Minibinder variants against a Halomicroarcula marina OB-fold protein

The target was the Zn-ribbon domain-containing OB-fold protein from Halomicroarcula marina.

Target sequence: MSPDQDQRRGHDAFLDAVDADDAFYVECSNGHGSLPPRRACPHCGDQQLAERSLPETGRVQAHTVVHVPTEEFAGRAPYVTAIADFGPVTLTGLVVDSRAEDVENGMTVAVDTDETPEGDTSALVFVPR

Starting binder sequence: RRRERYRRAYLAYLAAAKSEEWRARRLRDADGNILYVMYNFLIRLYYVFVVDPDTGEVLAMGAAPRRRFGELLAWALREAR

Modelled complex:
Amino acid sequence: MSPDQDQRRGHDAFLDAVDADDAFYVECSNGHGSLPPRRACPHCGDQQLAERSLPETGRVQAHTVVHVPTEEFAGRAPYVTAIADFGPVTLTGLVVDSRAEDVENGMTVAVDTDETPEGDTSALVFVPR
Amino acid sequence: RRRERYRRAYLAYLAAAKSEEWRARRLRDADGNILYVMYNFLIRLYYVFVVDPDTGEVLAMGAAPRRRFGELLAWALREAR
């Protein structure tokens, strides 16, 4: 029982899977897709959840160029945060490998992980395809 | 207009904030403006939106990592004035 108590957070399990090139979402018996993986469907409470492979690409639905008004960020390119539709689920991530002015709604992206802006942990990123 | 771009972004993030990857709180600042504080568990950023309750206008919008939240909040409240 003790190994089952070694809690990886629901979000951490998803991020670990992305890092391992094995991104997934969960689908309940009523067909609702969701993330992060939890014990019950957030839509209907169904506890019969199965992992499904996350589609390899999604489409940007909305994006925003974000600046943090601090000295630490003064010399860095602005962040672009995006909301992307992967079909069964919608995710939020930072767009990387693109100039901020090149990010557009409708753009095709794939998931990956990268260091947080602070450089101390992993965060979900979107790579243009 | 910058304020209109803020409004569009704000509405998109409010819709997205209903998903499990977000945590959001609605507060009031000292001037009576609505203060939305949102955190995304996958990208690990706080977002702050300051909204005029009478007009719905987004007066300030920004984001920062957790360790910079205090700076973000102070900036957003000044920007909204």
């Amino acid at each position: 029982m003790s190994p089952d108590q070694d809690q990886r957070r629901g979000h951490d399990a998803f991020l670990d899977a992305v890092d391992a090139d094995d991104a997934f979402y969960v689908e309940c018996s009523n067909g609702h897709g969701s993330l992060p993986p939890r014990r019950a469907c957030p839509h209907c409470g169904d506890q019969q959840l199965a992992e499904r492979s996350l589609p390899e690409t999604g489409r940007v639905q909305a994006h925003t160029v974000v600046h943090v008004p601090t000295e630490e960020f003064a010399g860095r390119a602005p962040y672009v945060t995006a909301i992307a539709d992967f079909g069964p689920v919608t995710l939020t991530g930072l767009v990387v490998d693109s100039r901020a002015e090149d990010v557009e709604n409708g753009m095709t992206v794939a998931v990956d992980t990268d260091e947080t802006p602070e450089g101390d942990t992993s965060a979900l990123v979107f790579v243009p395809r | 207009r910058r304020r209109e771009r803020y409004r569009r972004a704000y509405l998109a993030y409010l819709a997205a904030a209903k998903s499990e990857e977000w945590r959001a709180r609605r507060l009031r600042d000292a001037d009576g403006n609505i203060l939305y504080v949102m955190y995304n568990f996958l990208i690990r950023l706080y977002y702050v939106f300051v909204v005029d309750p009478d007009t719905g206008e987004v007066l300030a919008m920004g984001a920062a990592p957790r360790r910079r939240f205090g700076e973000l909040l102070a900036w957003a409240l000044r920007e909204a004035r």

All structures and outcomes here were predicted by a model, and none was checked by experiment.

Variant 1. After p.Glu71Ile, in helix 2, the binder was predicted to hold the target about as tightly as the starting design, which remained the running best. Glutamate had rested against target Thr70, whereas isoleucine only grazed target Glu72, suggesting that the original contact contributed little.

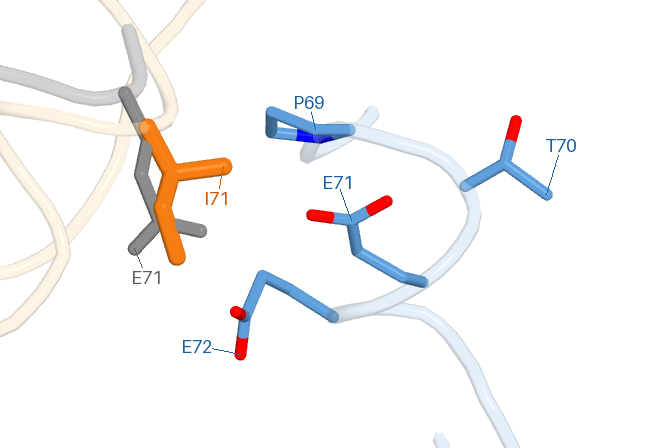
The p.Glu71Ile site, with the old side chain gray, the new one orange, and target Pro69, Thr70, Glu71 and Glu72 blue. Only one of the repeated predictions is pictured each time, with dashes for its possible hydrogen bonds; the description keeps to bonds found in a majority of the models.

Variant 2. Modelled with the target, the variant carrying p.Ala16Ile in helix 1 and p.Ile43Leu in a loop seemed a weaker binder than the running best. Binder Ala16 had skimmed target Ile83, while binder Ile43 had fitted against target Thr92, Gly93, Leu94 and Leu124. Leucine's different branching may have suited that surface less, but no reliable structure emerged, and neither change was isolated.

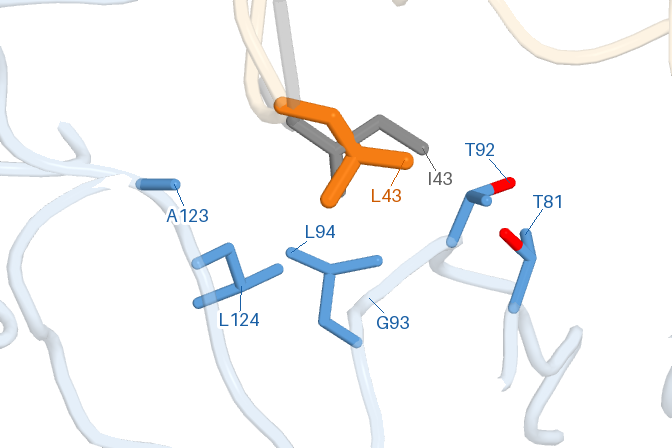
The p.Ile43Leu site with target Thr92, Gly93, Leu94 and Leu124.

Variant 3. For p.Leu45Val, in strand 3, computed binding was weaker than that of the running best. Leucine had made a hydrophobic contact with target Leu94. The shorter valine perhaps could not reach it, although the complex was too uncertain to confirm this.

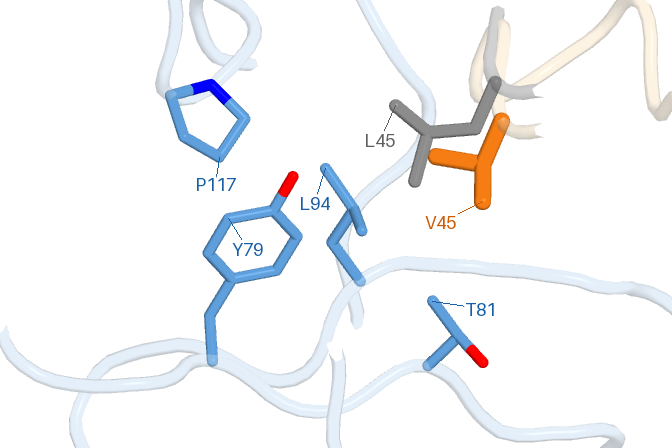
The p.Leu45Val site with target Tyr79, Thr81, Leu94 and Pro117.

Variant 4. When introduced into helix 1, p.Ala16Val left predicted binding about the same, and the running best stayed. Valine, like alanine, only brushed target Ile83, so its extra nonpolar bulk apparently added no useful packing.

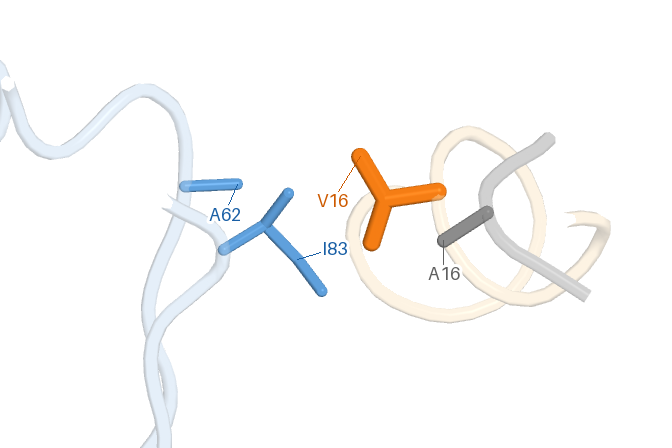
The p.Ala16Val site with target Ala62 and Ile83.

Variant 5. According to the model, p.Ala16Asp in helix 1, p.Tyr47Trp in strand 3 and p.Pro65Glu in a loop together likely diminished binding. The binder could not be placed reliably, but each change had a possible cost. Aspartate put charge near hydrophobic target Ile83, tryptophan displaced a tyrosine hydrogen-bonded to target Thr81, and glutamate risked repelling target Glu118, which proline had touched.

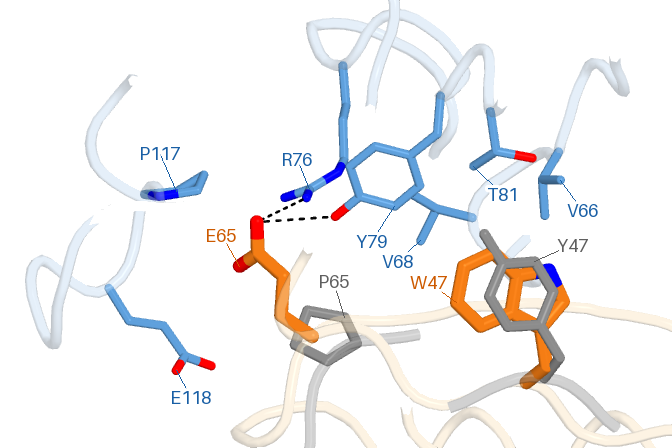
The p.Pro65Glu and p.Tyr47Trp sites with target Tyr79, Thr81 and Glu118.

Variant 6. After p.Ile43Trp in a loop, p.Met61Tyr in strand 4 and p.Glu71Gln in helix 2, the binder was predicted to hold on more loosely than the running best. The old residues had met the target around Gly93, at Thr64 and at Thr70, respectively. Tryptophan may have crowded the first site, but there was no dependable structure to show which change mattered.

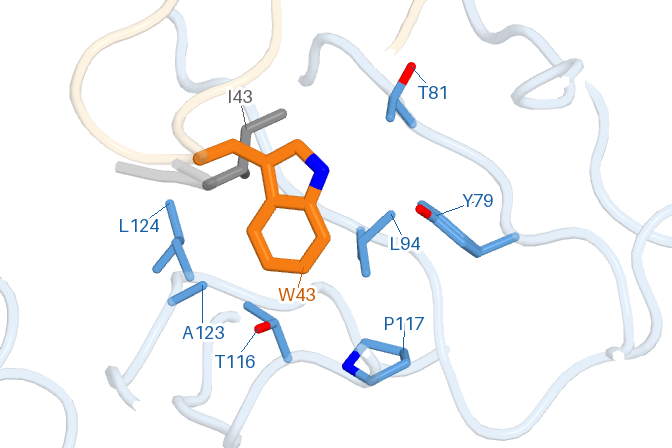
The p.Ile43Trp site with target Thr81, Leu94 and Leu124.

Variant 7. The p.Met61Phe variant, altered in strand 4, seemed a stronger binder when modelled with the target, and became the running best. Methionine had lain against target Thr64; phenylalanine lay against target Val66, plausibly a better partner for a nonpolar side chain. Binder Glu71 also gained a hydrogen bond to the backbone of target Glu71, while binder Ile43 lost contact with target Leu124.

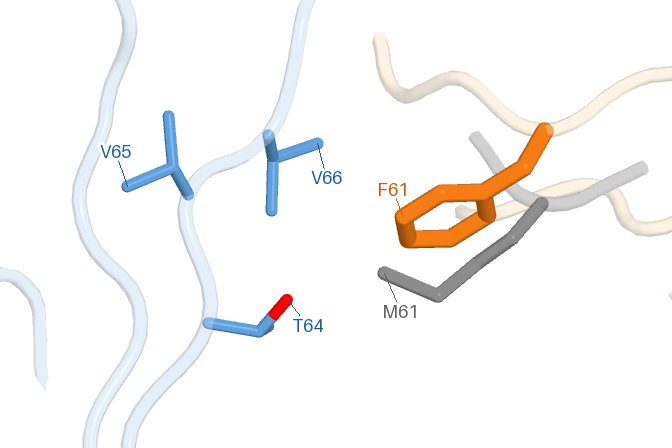
The p.Met61Phe site with target Thr64, Val65 and Val66.

Variant 8. For p.Glu21Gln in a loop, p.Ile34Thr in strand 2 and p.Tyr47Leu in strand 3, computed binding was stronger than that of the running best, and all were carried forward. Glutamine kept contact with target Leu91 but traded hydrogen bonding with target Thr92 for the backbone of target Thr90. Binder position 34 made no steady target contact before or after. Leucine gave up tyrosine's hydrogen bond to target Thr81, and binder Glu71 lost its recent hydrogen bond. A neutral amide may have suited the uncharged patch better, but the contacts did not clearly explain the gain.

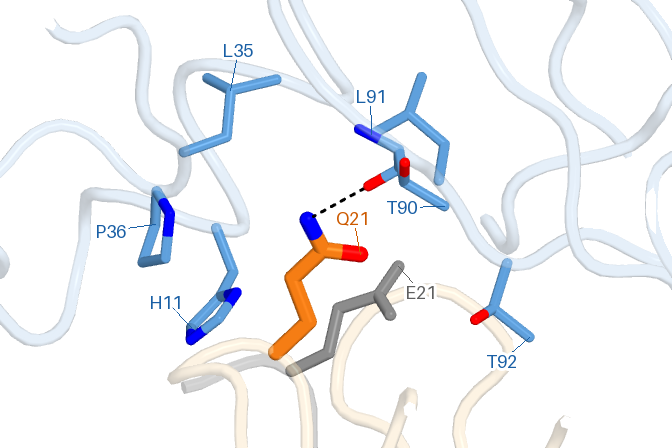
The p.Glu21Gln site with target Thr90, Leu91 and Thr92.

Variant 9. When introduced together, the loop changes p.Glu20Leu and p.Leu42Glu and the helix 2 change p.Leu72Pro greatly impaired predicted binding, leaving no trustworthy structure. Binder Glu20 had formed a salt bridge with target Arg38, binder Leu42 had nestled among target Phe14, Leu15 and Leu124, and binder Leu72 had touched target Pro69. A lost bridge, charge in a hydrophobic pocket and proline within a helix could each have contributed.

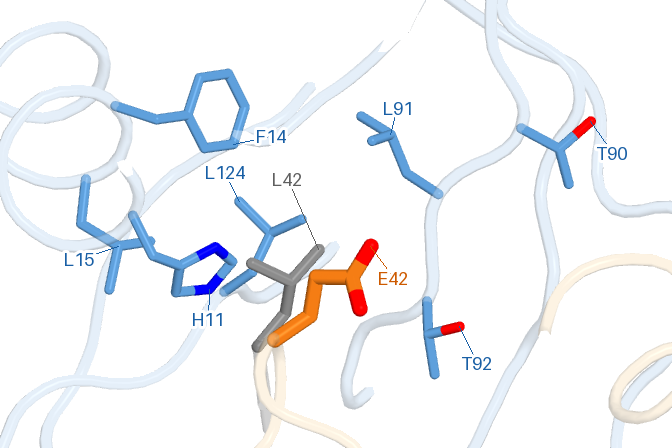
The p.Leu42Glu site with target Phe14, Leu15 and Leu124.

Variant 10. By the model's account, p.Ala9Met and p.Ala16Val, both in helix 1, likely diminished binding. Their respective contacts with target Thr64 and Ile83 persisted. Binder Tyr13 lost a hydrogen bond to the backbone of target Thr81, while binder Gln21 gained one to that of target Thr92. Valine had been neutral in an earlier background, making methionine's bulk the likelier, though unproven, cause.

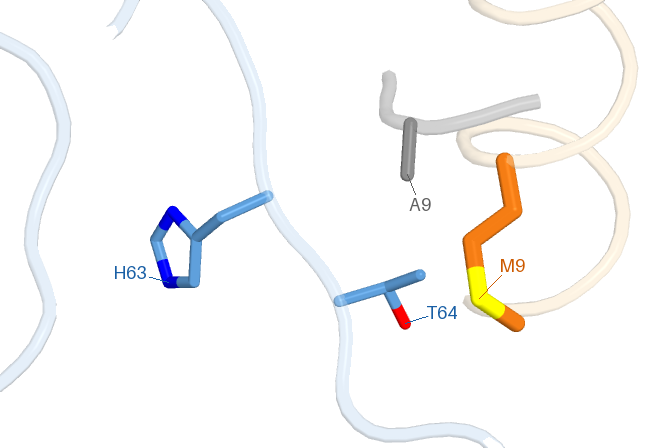
The p.Ala9Met site with target His63 and Thr64.

Variant 11. After the loop changes p.Gln21Asn and p.Phe41Glu, plus p.Trp75Tyr in helix 2, the binder's predicted grip was looser than that of the running best. Asparagine lost glutamine's hydrogen bond to the target Thr90 backbone and scarcely reached target Leu91. Glutamate still met target His11, and tyrosine kept target Pro69 but lost target His67. Shorter reach at binder positions 21 and 75 was a plausible cause.

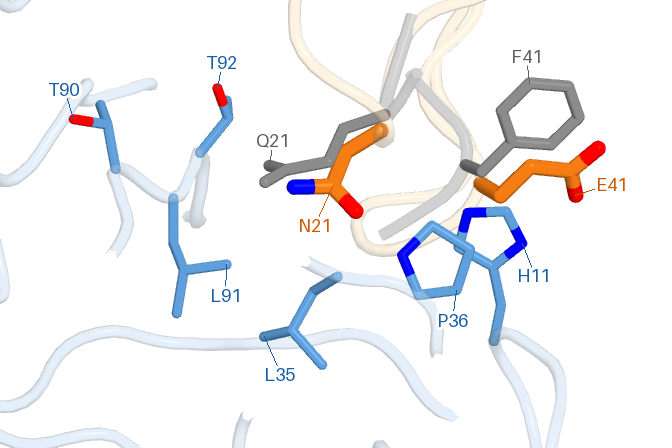
The p.Gln21Asn and p.Phe41Glu sites with target His11, Thr90 and Leu91.

Variant 12. Modelled in complex, the variant with p.Asn40Leu in strand 2, p.Arg68Ala in a loop and p.Leu72Phe in helix 2 seemed a far weaker binder. Leucine could not keep asparagine's hydrogen bond to target Thr92, a residue that binder Trp22 also left. Alanine touched target Thr70 and Phe73 but forfeited the salt bridge to target Glu72, while phenylalanine retained contact with target Pro69. The lost polar interactions probably mattered, though no change was tested alone.

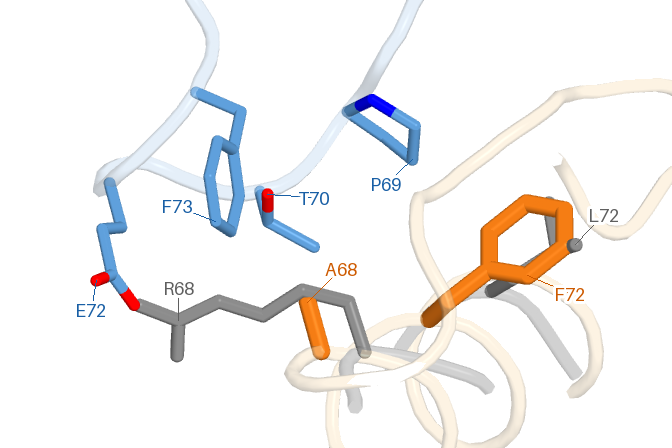
The p.Arg68Ala and p.Leu72Phe sites with target Pro69, Thr70, Glu72 and Phe73.

Variant 13. For p.Ala63Val, in strand 4, computed binding was weaker than that of the running best. Contact with target Val66 survived, but the backbone-to-backbone hydrogen bond with target His67 disappeared, and binder Leu72 left target Pro69. The branched side chain may have held the backbones apart.

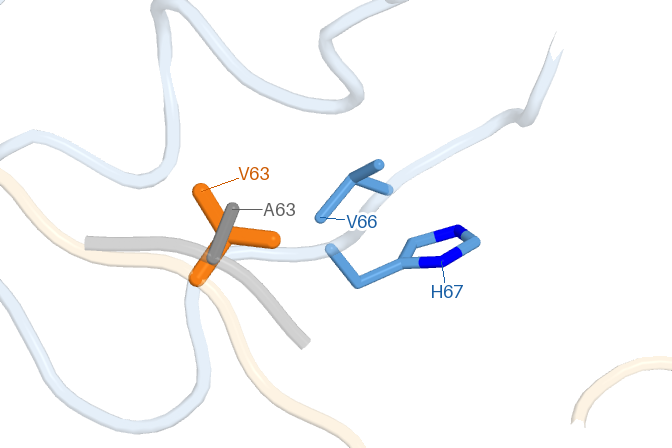
The p.Ala63Val site with target Val66 and His67.

Variant 14. When introduced into the same loop, p.Phe41Glu and p.Ile43Thr impaired predicted binding. Glutamate stayed against target His11, while the smaller, polar threonine kept target Thr92 and Gly93 but lost hydrophobic target Leu94. Binder Glu20 lost its salt bridge, and binder Arg44 and Leu72 lost packing against target Thr121 and Pro69, respectively, suggesting a wider loosening.

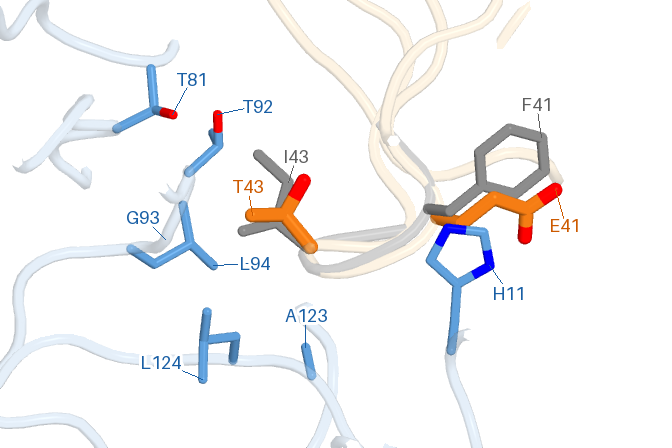
The p.Ile43Thr and p.Phe41Glu sites with target His11, Thr92, Gly93 and Leu94.

Variant 15. According to the model, p.Ala12Asp and p.Tyr13Asn in helix 1 likely enhanced binding, and both were kept. Aspartate settled against target Ala62, which alanine had only grazed. Asparagine exchanged tyrosine's contacts along target Thr81 to Ile83 for a hydrogen bond to target Thr64. Binder Gln21 and Glu71 gained hydrogen bonds to the target backbone at Thr92 and Glu71, respectively, so the pair perhaps let the binder seat better.

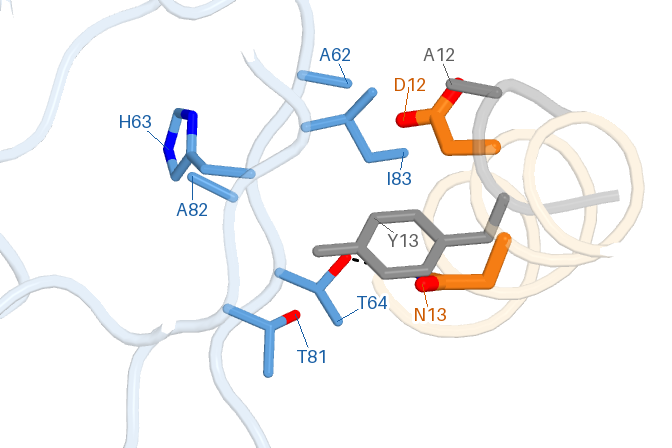
The p.Tyr13Asn and p.Ala12Asp sites with target Ala62, Thr64, Thr81 and Ile83.

Variant 16. After the loop changes p.Glu20Pro, p.Phe41Tyr and p.Leu42Phe, the binder was predicted to hold on more tightly than the running best, and all were kept. Proline gave up a salt bridge to target Arg38 and a backbone hydrogen bond to target His11, but lay against target Pro36, Arg38 and Pro42. Tyrosine maintained contact with target His11. Phenylalanine preserved leucine's contacts, including backbone pairing with target Leu124, and also reached target Leu35, Pro36 and Leu91. Better filling of this hydrophobic pocket was a plausible explanation, though no variant isolated it.

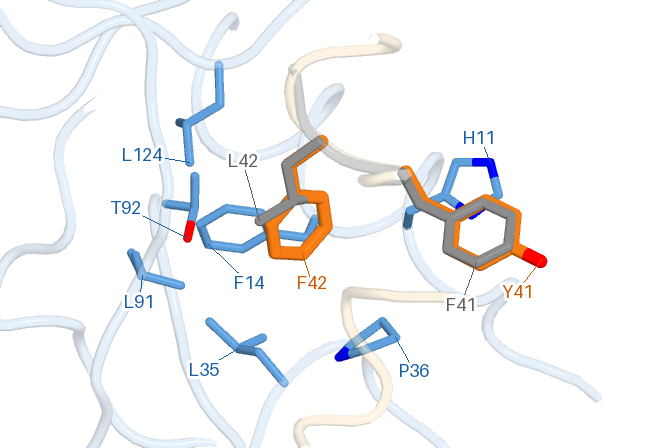
The p.Leu42Phe and p.Phe41Tyr sites with target His11, Phe14, Leu35, Pro36, Leu91 and Leu124.

Variant 16 was the best overall, with a confidently modelled interface and far better predicted binding than the start. It accumulated the changes from variants 7, 8, 15 and 16.

Final binder sequence: RRRERYRRAYLDNLAAAKSPQWRARRLRDADGNTLYVMYNYFIRLYLVFVVDPDTGEVLAFGAAPRRRFGELLAWALREAR

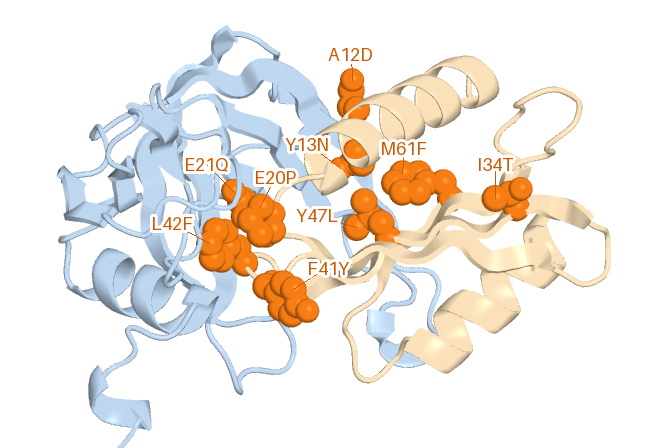
The final complex, with the target pale blue, the binder pale orange and side chains differing from the start as orange spheres.

The predictions favored nonpolar binder side chains matched to their sites: Phe42 in the pocket around target Phe14 and Leu124, Ile43 and Leu45 near target Leu94, and Phe61 against target Val66. Only the Phe61 gain was shown in isolation. They also favored a small Ala63, which allowed backbone pairing with target His67.

Around these, the preferred binder had polar Asn13, Gln21 and Asn40 facing target threonines, and Arg44 and Arg68 bridging to target Asp12 and Glu72. Binder Pro20 sat by target Pro36, aromatic binder Tyr41 by target His11, and binder Leu72 and Trp75 by target Pro69.

The predictions argued against valine at binder positions 45 and 63. Less certainly, because these changes came in groups, they disfavored acidic residues at binder positions 41 and 42, replacing Ile43, shortening Gln21, removing Asn40 and Arg68, and putting proline in helix 2.